# Side chains at a nanobody interface with a lipocalin-like domain

Target, a lipocalin-like domain-containing protein: MKKRITLLSLLFLVATTIISCKKDTTSLKARMMGKWMISKIETTGYTAAETLNDPTKLNGTVTYGSTADYIDFKSNNDDQVELSLKGNRTIGTYTITYEDQFTMDLNDGLNYAAVNSITTTQFQFTSTINNRIKKVYYLTK

Starting nanobody (VHH): QLQLVESGGGLVQAGGSMRLSCAASRNIIFYVTGWHRQAPGKQRELVAKIFDDLTFYADSVKGRFTISRDNTKNTVYLQMNSLKVEDTAVYYCAAYDFSDSKYYWGQGTQVTVSS

Computed backbone of the complex, before any changes:
């Protein structure tokens, strides 16, 4: 096998190295997937009547931070999301809609979420329900 | 099972003050705790509730009543100031448990406001 075949093997190796070094555009799903601890949730938009009549409807900031407080964006066939608040677990689904947007279908209704920031250790997003209720999730890993 | 015991009720003149206490048999940080009241012939109504540092009041008591808690004593308080005859009711301590979606109630304490 001659120098030209060796040169072609080198060009192939360089090309495969370039292809292997191609830009790693990590999708939102890949970056958000998995279990996140909840540090706090900031809620606005409930009326006074709603707040007084339903113990689960609270405006303001609730602090979490125990191992019982998490959200888990699972990568299974149905893209399930598990939300646990004070040990109360809810299973719903999530769908990526845009580069920085997703929906969650949870027991409080359909949530339209927009990513505020995401790193490997911190994730913050704002969820809107019924065009009125806003929940800002502060997550850590 | 969660137990709630109210104390502090009684007779008070209009314009006076009274403090209710509710002792819980478990750590209260896991519950939305509060006070409801029921006047004769009326439905039980929410007076105030507290969860974490968030408080909520019925319009009829805002500015006159204050709910608070002492987590070290597993106790919820209702400070009632500027009492009116229409505040006369049996006051019930309540705790809502997220894990089973149920309310747990105390036995109630009578508050009577005389004119």
């Amino acid at each position: 096998m001659k120098k030209r075949i060796t040169l072609l093997s080198l060009l192939f190796l360089v090309a495969t190295t370039i292809i292997s070094c191609k830009k790693d555009t990590t999708s939102l799903k890949a970056r958000m997937m998995g279990k996140w601890m909840i540090s706090k949730i900031e809620t606005t938009g409930y009326t006074a009547a709603e707040t007084l009549n339903d113990p689960t409807k609270l405006n303001g900031t609730v602090t979490y931070g125990s191992t019982a407080d998490y959200i888990d964006f699972k990568s299974n066939n149905d893209d399930q999301v598990e939300l646990s608040l004070k040990g109360n677990r809810t299973i719903g689904t999530y769908t990526i809609t845009y580069e920085d947007q997703f929906t969650m279908d949870l027991n409080d209704g359909l949530n339209y979420a927009a990513v505020n920031s995401i790193t490997t250790t911190q994730f913050q997003f704002t969820s809107t329900i019924n065009n009125r209720i806003k929940k800002v999730y502060y997550l850590t890993k | 099972q969660l137990q709630l015991v109210e104390s502090g009720g009684g007779l008070v003149q209009a314009g006076g003050s009274m403090r209710l206490s509710c002792a819980a048999s478990r750590n209260i940080i896991f519950y939305v705790t509060g006070w409801h009241r029921q006047a004769p012939g009326k439905q039980r109504e929410l007076v105030a509730k507290i969860f974490d540092d968030l408080t909520f009041y019925a319009d009829s008591v805002k500015g006159r009543f204050t709910i608070s808690r002492d987590n070290t004593k597993n106790t919820v308080y209702l400070q009632m100031n500027s009492l009116k005859v229409e505040d006369t009711a049996v006051y019930y301590c309540a705790a809502y448990d997220f894990s089973d979606s149920k309310y747990y109630w105390g036995q109630g304490t009578q508050v009577t406001v005389s004119s």

The site on the target runs from helical Thr51 and Leu52, through a loop spanning Asp54 to Gly60, into a strand carrying Thr61 to Thr63. A second segment adds Lys86, Gly87 and Asn88. Numbering is sequential along each chain and follows no antibody scheme. All structures and changes in binding are computed rather than measured.

## 1. Phe30Asp + Phe56Ile

Phe30Asp + Phe56Ile is predicted to strengthen binding greatly and becomes the template, the best design so far, on which further substitutions are made. In CDR1, Phe30 has no steady contact, whereas aspartate forms a salt bridge with target Lys86. In CDR2, isoleucine keeps phenylalanine's packing against target Thr51 and Leu52. The charge pair is a plausible cause, but either substitution may contribute.

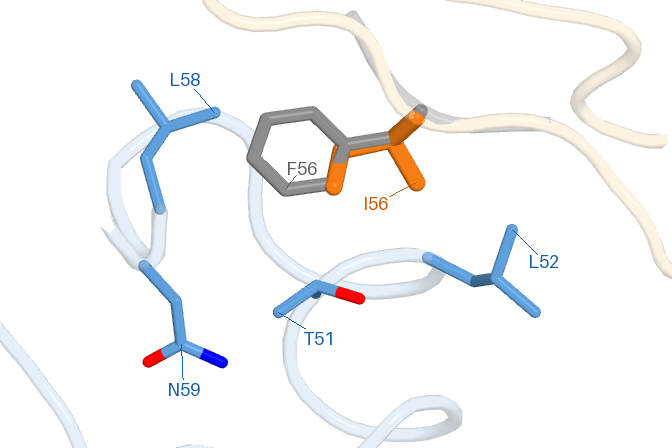
Phe56Ile near target Thr51 and Leu52, with the old side chain gray, the new one orange and target residues blue. The close-ups each come from a single predicted structure, whose polar contacts are dashed; the discussion ignores those that don't recur across predictions.

## 2. Leu54Ile + Ser99Gly

With Leu54Ile + Ser99Gly, predicted binding is essentially unchanged, so the template stays. Isoleucine in CDR2 still meets target Gly60 and also reaches Leu58, while CDR3 position 99 only grazes target Lys86 to Asn88 as either residue. The extra packing brings no net benefit.

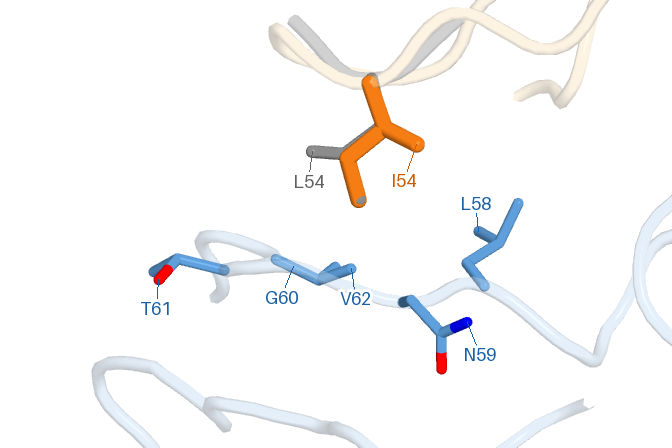
Leu54Ile beside target Leu58 and Gly60.

## 3. Lys49Gly + Tyr103Leu

Lys49Gly + Tyr103Leu gives a far poorer predicted binder. In the template, CDR2 Lys49 hydrogen-bonds to the backbone of target Thr51 and Asp54, and CDR3 Tyr103 rests against target Pro55. The variant cannot be placed reliably. Losing the amine, the ring or both could be responsible.

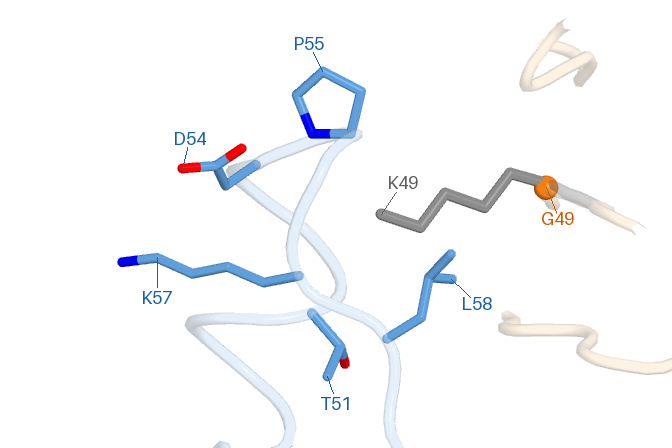
Lys49Gly laid onto the template's pose, near target Thr51 and Asp54.

## 4. Phe98Leu

Phe98Leu is predicted to weaken binding. This CDR3 residue keeps its backbone hydrogen bond to target Asn88 and its packing against Lys86, but loses Thr56. Leucine seems too small to span both target segments as the ring does.

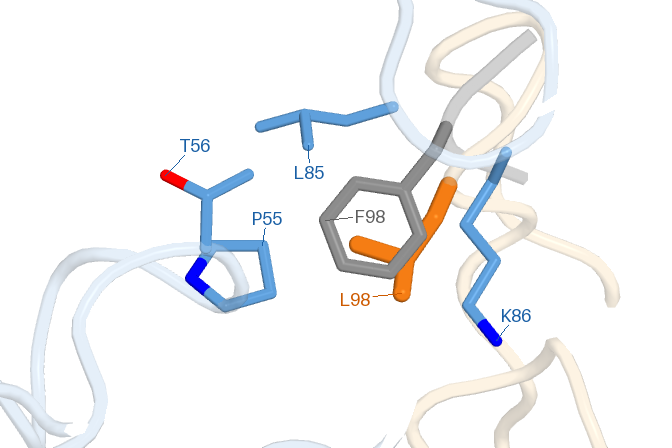
Phe98Leu with target Thr56 and Lys86.

## 5. Asp30Asn + Ile56Phe

Predicted binding is weaker with Asp30Asn + Ile56Phe. Asparagine still lies against target Lys86 but, being neutral, gives up the salt bridge. Phenylalanine meets the same helical residues as isoleucine. This fits a role for charge at binder position 30, though added bulk at 56 could also matter.

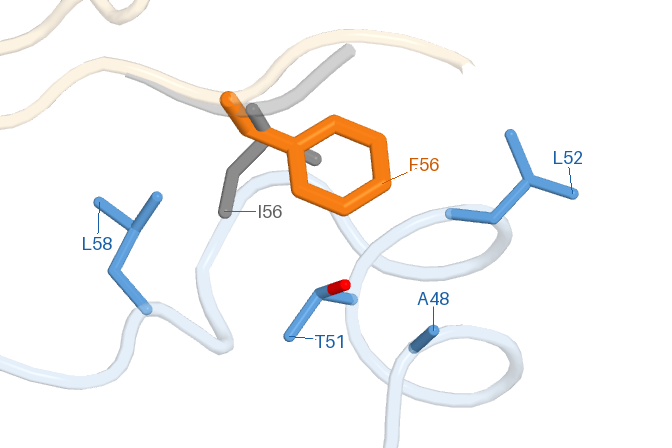
Ile56Phe beside target Thr51 and Leu52.

## 6. Leu54Phe + Phe98Tyr

Leu54Phe + Phe98Tyr is predicted to destabilize the complex severely. The template's Leu54 lies against target Gly60, and its Phe98 against Thr56 and Lys86. Both replacements are larger and might crowd these loops, but with no dependable model of the variant, that remains a guess.

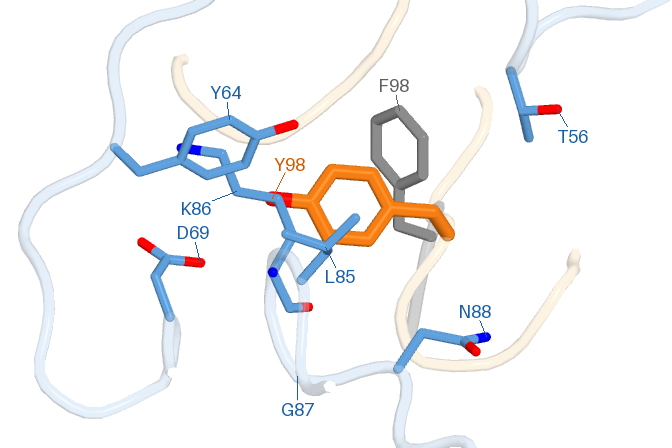
Phe98Tyr laid onto the template's pose, near target Thr56, Lys86 and Asn88.

## 7. Asp52Thr + Tyr96Phe

The Asp52Thr + Tyr96Phe variant is predicted to bind much worse. CDR2 Asp52 hydrogen-bonds to both backbone and side chain of target Thr63, whereas threonine merely brushes that strand. Binder Ile56 also loses contact with the target helix. Since Phe96 in CDR3 retains tyrosine's packing against target Pro55 and Thr56, the lost carboxylate is the likelier cause, though it is not isolated here.

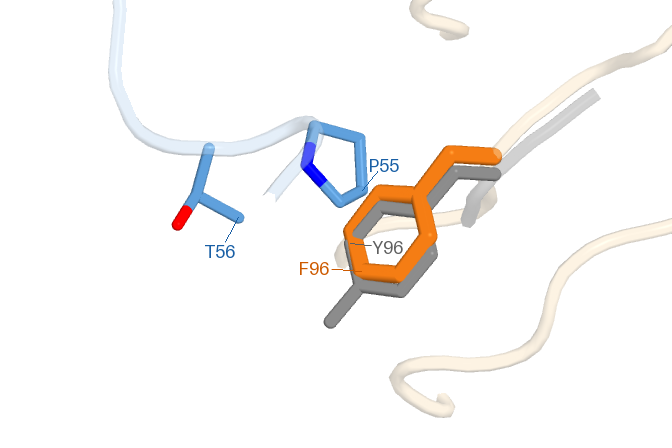
Tyr96Phe with target Pro55 and Thr56.

## 8. Phe98Pro

Phe98Pro is predicted to weaken binding sharply, and no reliable bound arrangement emerges. Proline lacks the aromatic ring that meets target Thr56 and Lys86. It also constrains the backbone and has no amide hydrogen, which may disrupt the hydrogen bond to target Asn88.

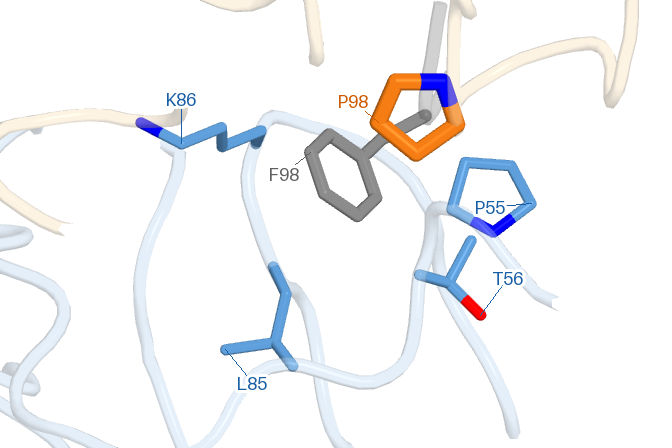
Phe98Pro near target Thr56 and Lys86.

## 9. Ser101Asp

Ser101Asp makes a poorer predicted binder. The CDR3 serine hydrogen-bonds to target Asn88, while aspartate finds no lasting partner. A hydroxyl can donate a hydrogen bond and a carboxylate cannot, which may explain the loss.

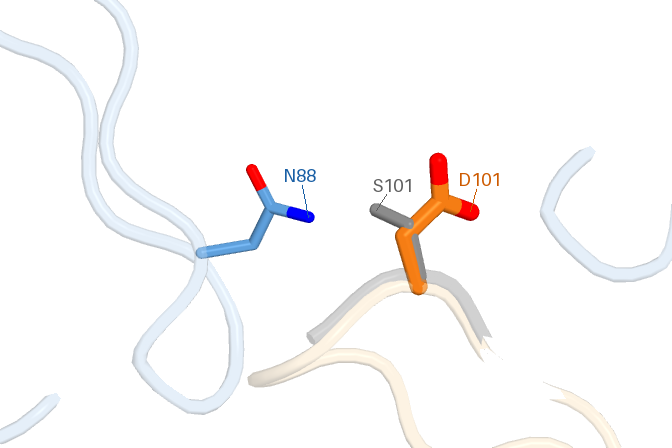
Ser101Asp beside target Asn88.

## 10. Asp52Tyr

Predicted binding is far weaker with Asp52Tyr, and the variant's placement is uncertain. A bulky phenol probably cannot reproduce the hydrogen bonds that the compact aspartate makes to target Thr63. This time the loss belongs to binder position 52 alone.

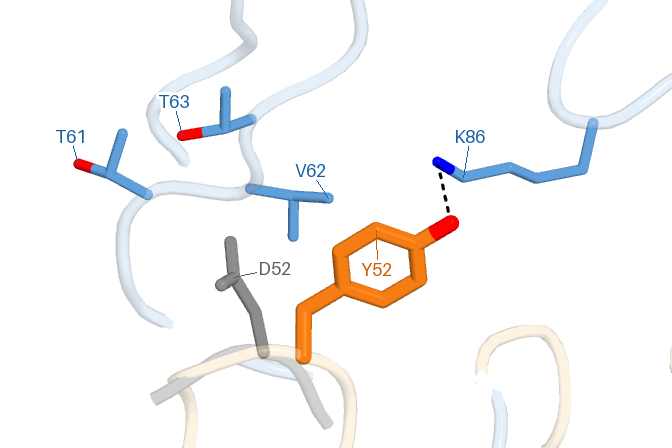
Asp52Tyr near target Thr61, Val62 and Thr63.

## 11. Ile56Val + Ser99Ala

Ile56Val + Ser99Ala is predicted to stabilize the complex greatly and becomes the template. Valine still meets target Thr51 and Leu52, and alanine, like serine, only skims Lys86 to Asn88. The gains appear elsewhere: binder Lys49 adds a hydrogen bond to the backbone of target Lys57, and binder Lys49 and Leu54 both pack against target Leu58. The smaller valine may let CDR2 settle closer, but this step cannot separate it from the alanine.

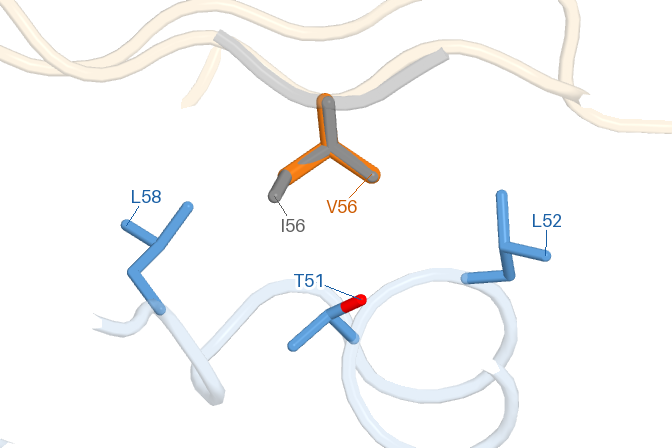
Ile56Val with target Thr51, Leu52 and Leu58.

## 12. Phe51Leu

The Phe51Leu variant is predicted to bind better and is carried forward as the template. Both side chains at this CDR2 position touch target Leu58, Val62 and Lys86, so the contacts alone do not explain the gain. Leucine may fit these aliphatic surfaces more comfortably than a rigid ring.

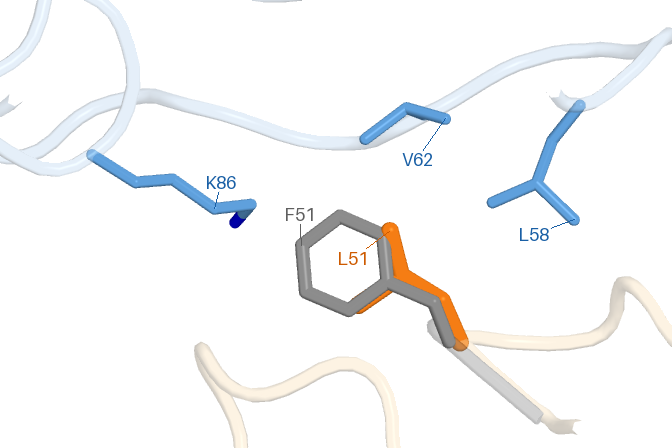
Phe51Leu among target Leu58, Val62 and Lys86.

## 13. Ala99Gln

Ala99Gln leaves predicted binding about the same and is not kept. In the current template, alanine rests against target Gly87, and glutamine does likewise. The position appears to have room for a longer side chain without offering it another partner.

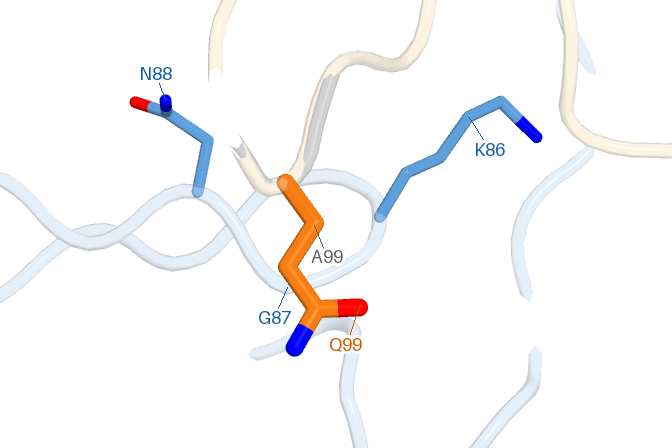
Ala99Gln beside target Lys86, Gly87 and Asn88.

## 14. Lys49Asp + Asp52Leu

Lys49Asp + Asp52Leu is predicted to weaken binding drastically, leaving no trustworthy model of the complex. Aspartate cannot donate lysine's hydrogen bonds to the backbone of target Thr51, Asp54 and Lys57, and leucine's side chain cannot bond to Thr63. Both polar anchors of CDR2 are presumably lost together.

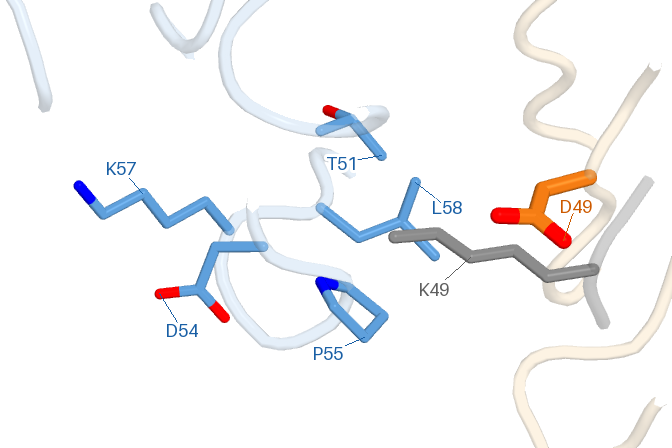
Lys49Asp near target Thr51, Asp54 and Lys57.

## 15. Leu54Asn + Asp97Ser

Predicted binding holds roughly level with Leu54Asn + Asp97Ser, and the template is unchanged. Asparagine stays against target Gly60 and trades packing with Leu58 for a hydrogen bond to the Thr61 backbone, perhaps an even exchange. CDR3 position 97 makes no steady contact in either form.

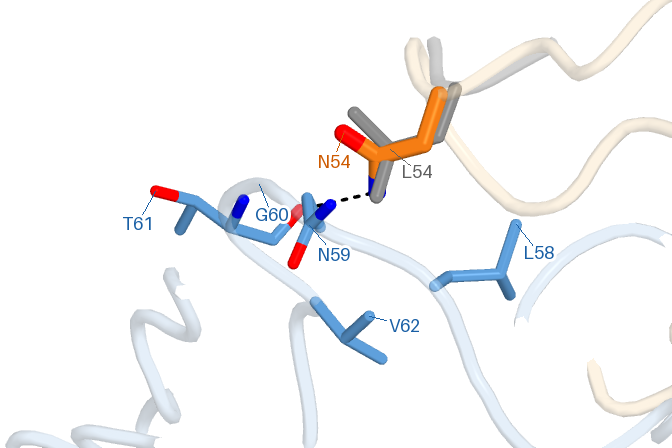
Leu54Asn with target Leu58, Gly60 and Thr61.

## 16. Lys49Pro

Lys49Pro is predicted to destabilize the complex. Lysine's hydrogen bonds and its packing against target Leu58 disappear. Proline instead meets target Pro55, as do binder Val32 and Leu46. Meanwhile, binder Leu51, Leu54 and Tyr96 lose target Lys86, Leu58 and Pro55, respectively. The rearranged packing apparently falls short of replacing what is lost.

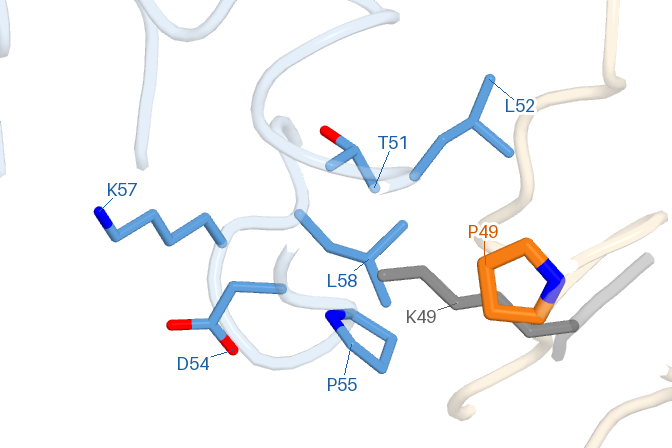
Lys49Pro near target Asp54, Pro55 and Leu58.

## 17. Asp30Tyr + Leu51Asp

Asp30Tyr + Leu51Asp yields a much poorer predicted binder. Tyr30 only grazes target Ser66 and Lys86, and the salt bridge passes to binder Asp51, which keeps target Leu58 but loses Val62. Binder Asp52 gains a hydrogen bond to the side chain of target Thr63. The loss of Asp30, the cost of placing a charge against hydrophobic residues, or both probably outweigh these new bonds.

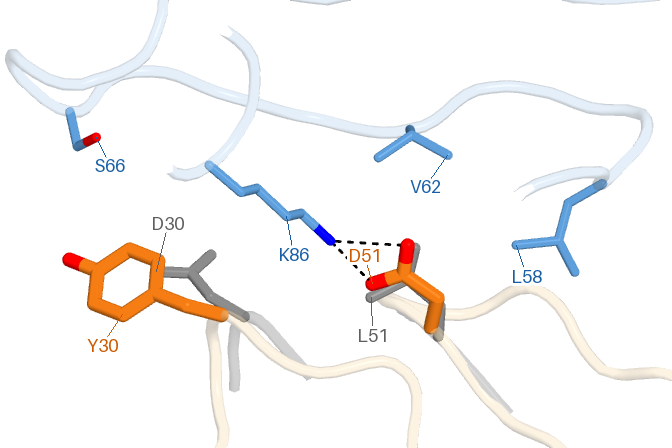
Asp30Tyr + Leu51Asp with target Leu58, Val62, Ser66 and Lys86.

## What this target wants from a binder

The best design is the template from step 12, carrying Phe30Asp + Phe51Leu + Phe56Val + Ser99Ala, and it is predicted to bind far better than the start.

Its sequence: QLQLVESGGGLVQAGGSMRLSCAASRNIIDYVTGWHRQAPGKQRELVAKILDDLTVYADSVKGRFTISRDNTKNTVYLQMNSLKVEDTAVYYCAAYDFADSKYYWGQGTQVTVSS

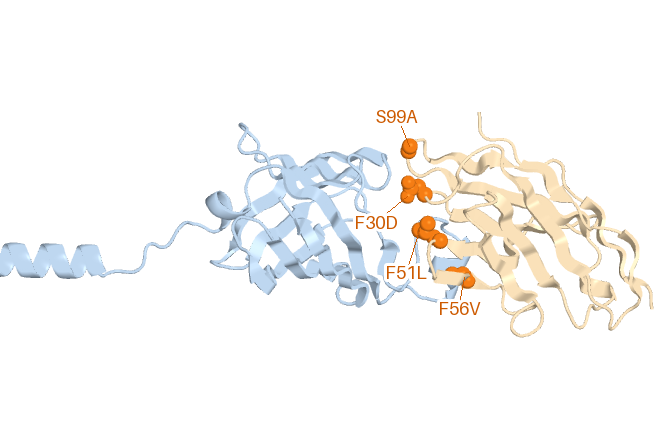
The final complex, with the target pale blue, the binder pale orange and side chains that differ from the start as orange spheres.

The predictions favor a binder whose CDR2 grips the target backbone, with lysine at 49 donating hydrogen bonds to the helix and loop, and aspartate at 52 bonding to target Thr63. Between them, leucine at 51 suits target Leu58 and Val62 better than phenylalanine does. Aspartate at binder position 30, facing target Lys86, and a compact valine at 56 also appear favored, though both were tested only in paired substitutions.

In CDR3, the models prefer phenylalanine at 98 to span target Thr56 and Lys86, and serine at 101 for target Asn88. Binder Tyr96 and Tyr103 cover target Pro55, although neither was varied alone. Binder positions 54 and 99 appear more forgiving.

The predictions argue against proline at binder positions 49 or 98, leucine at 98, tyrosine at 52 and aspartate at 101. More tentatively, they also disfavor a charge at 51 and enlarging 54 and 98 together.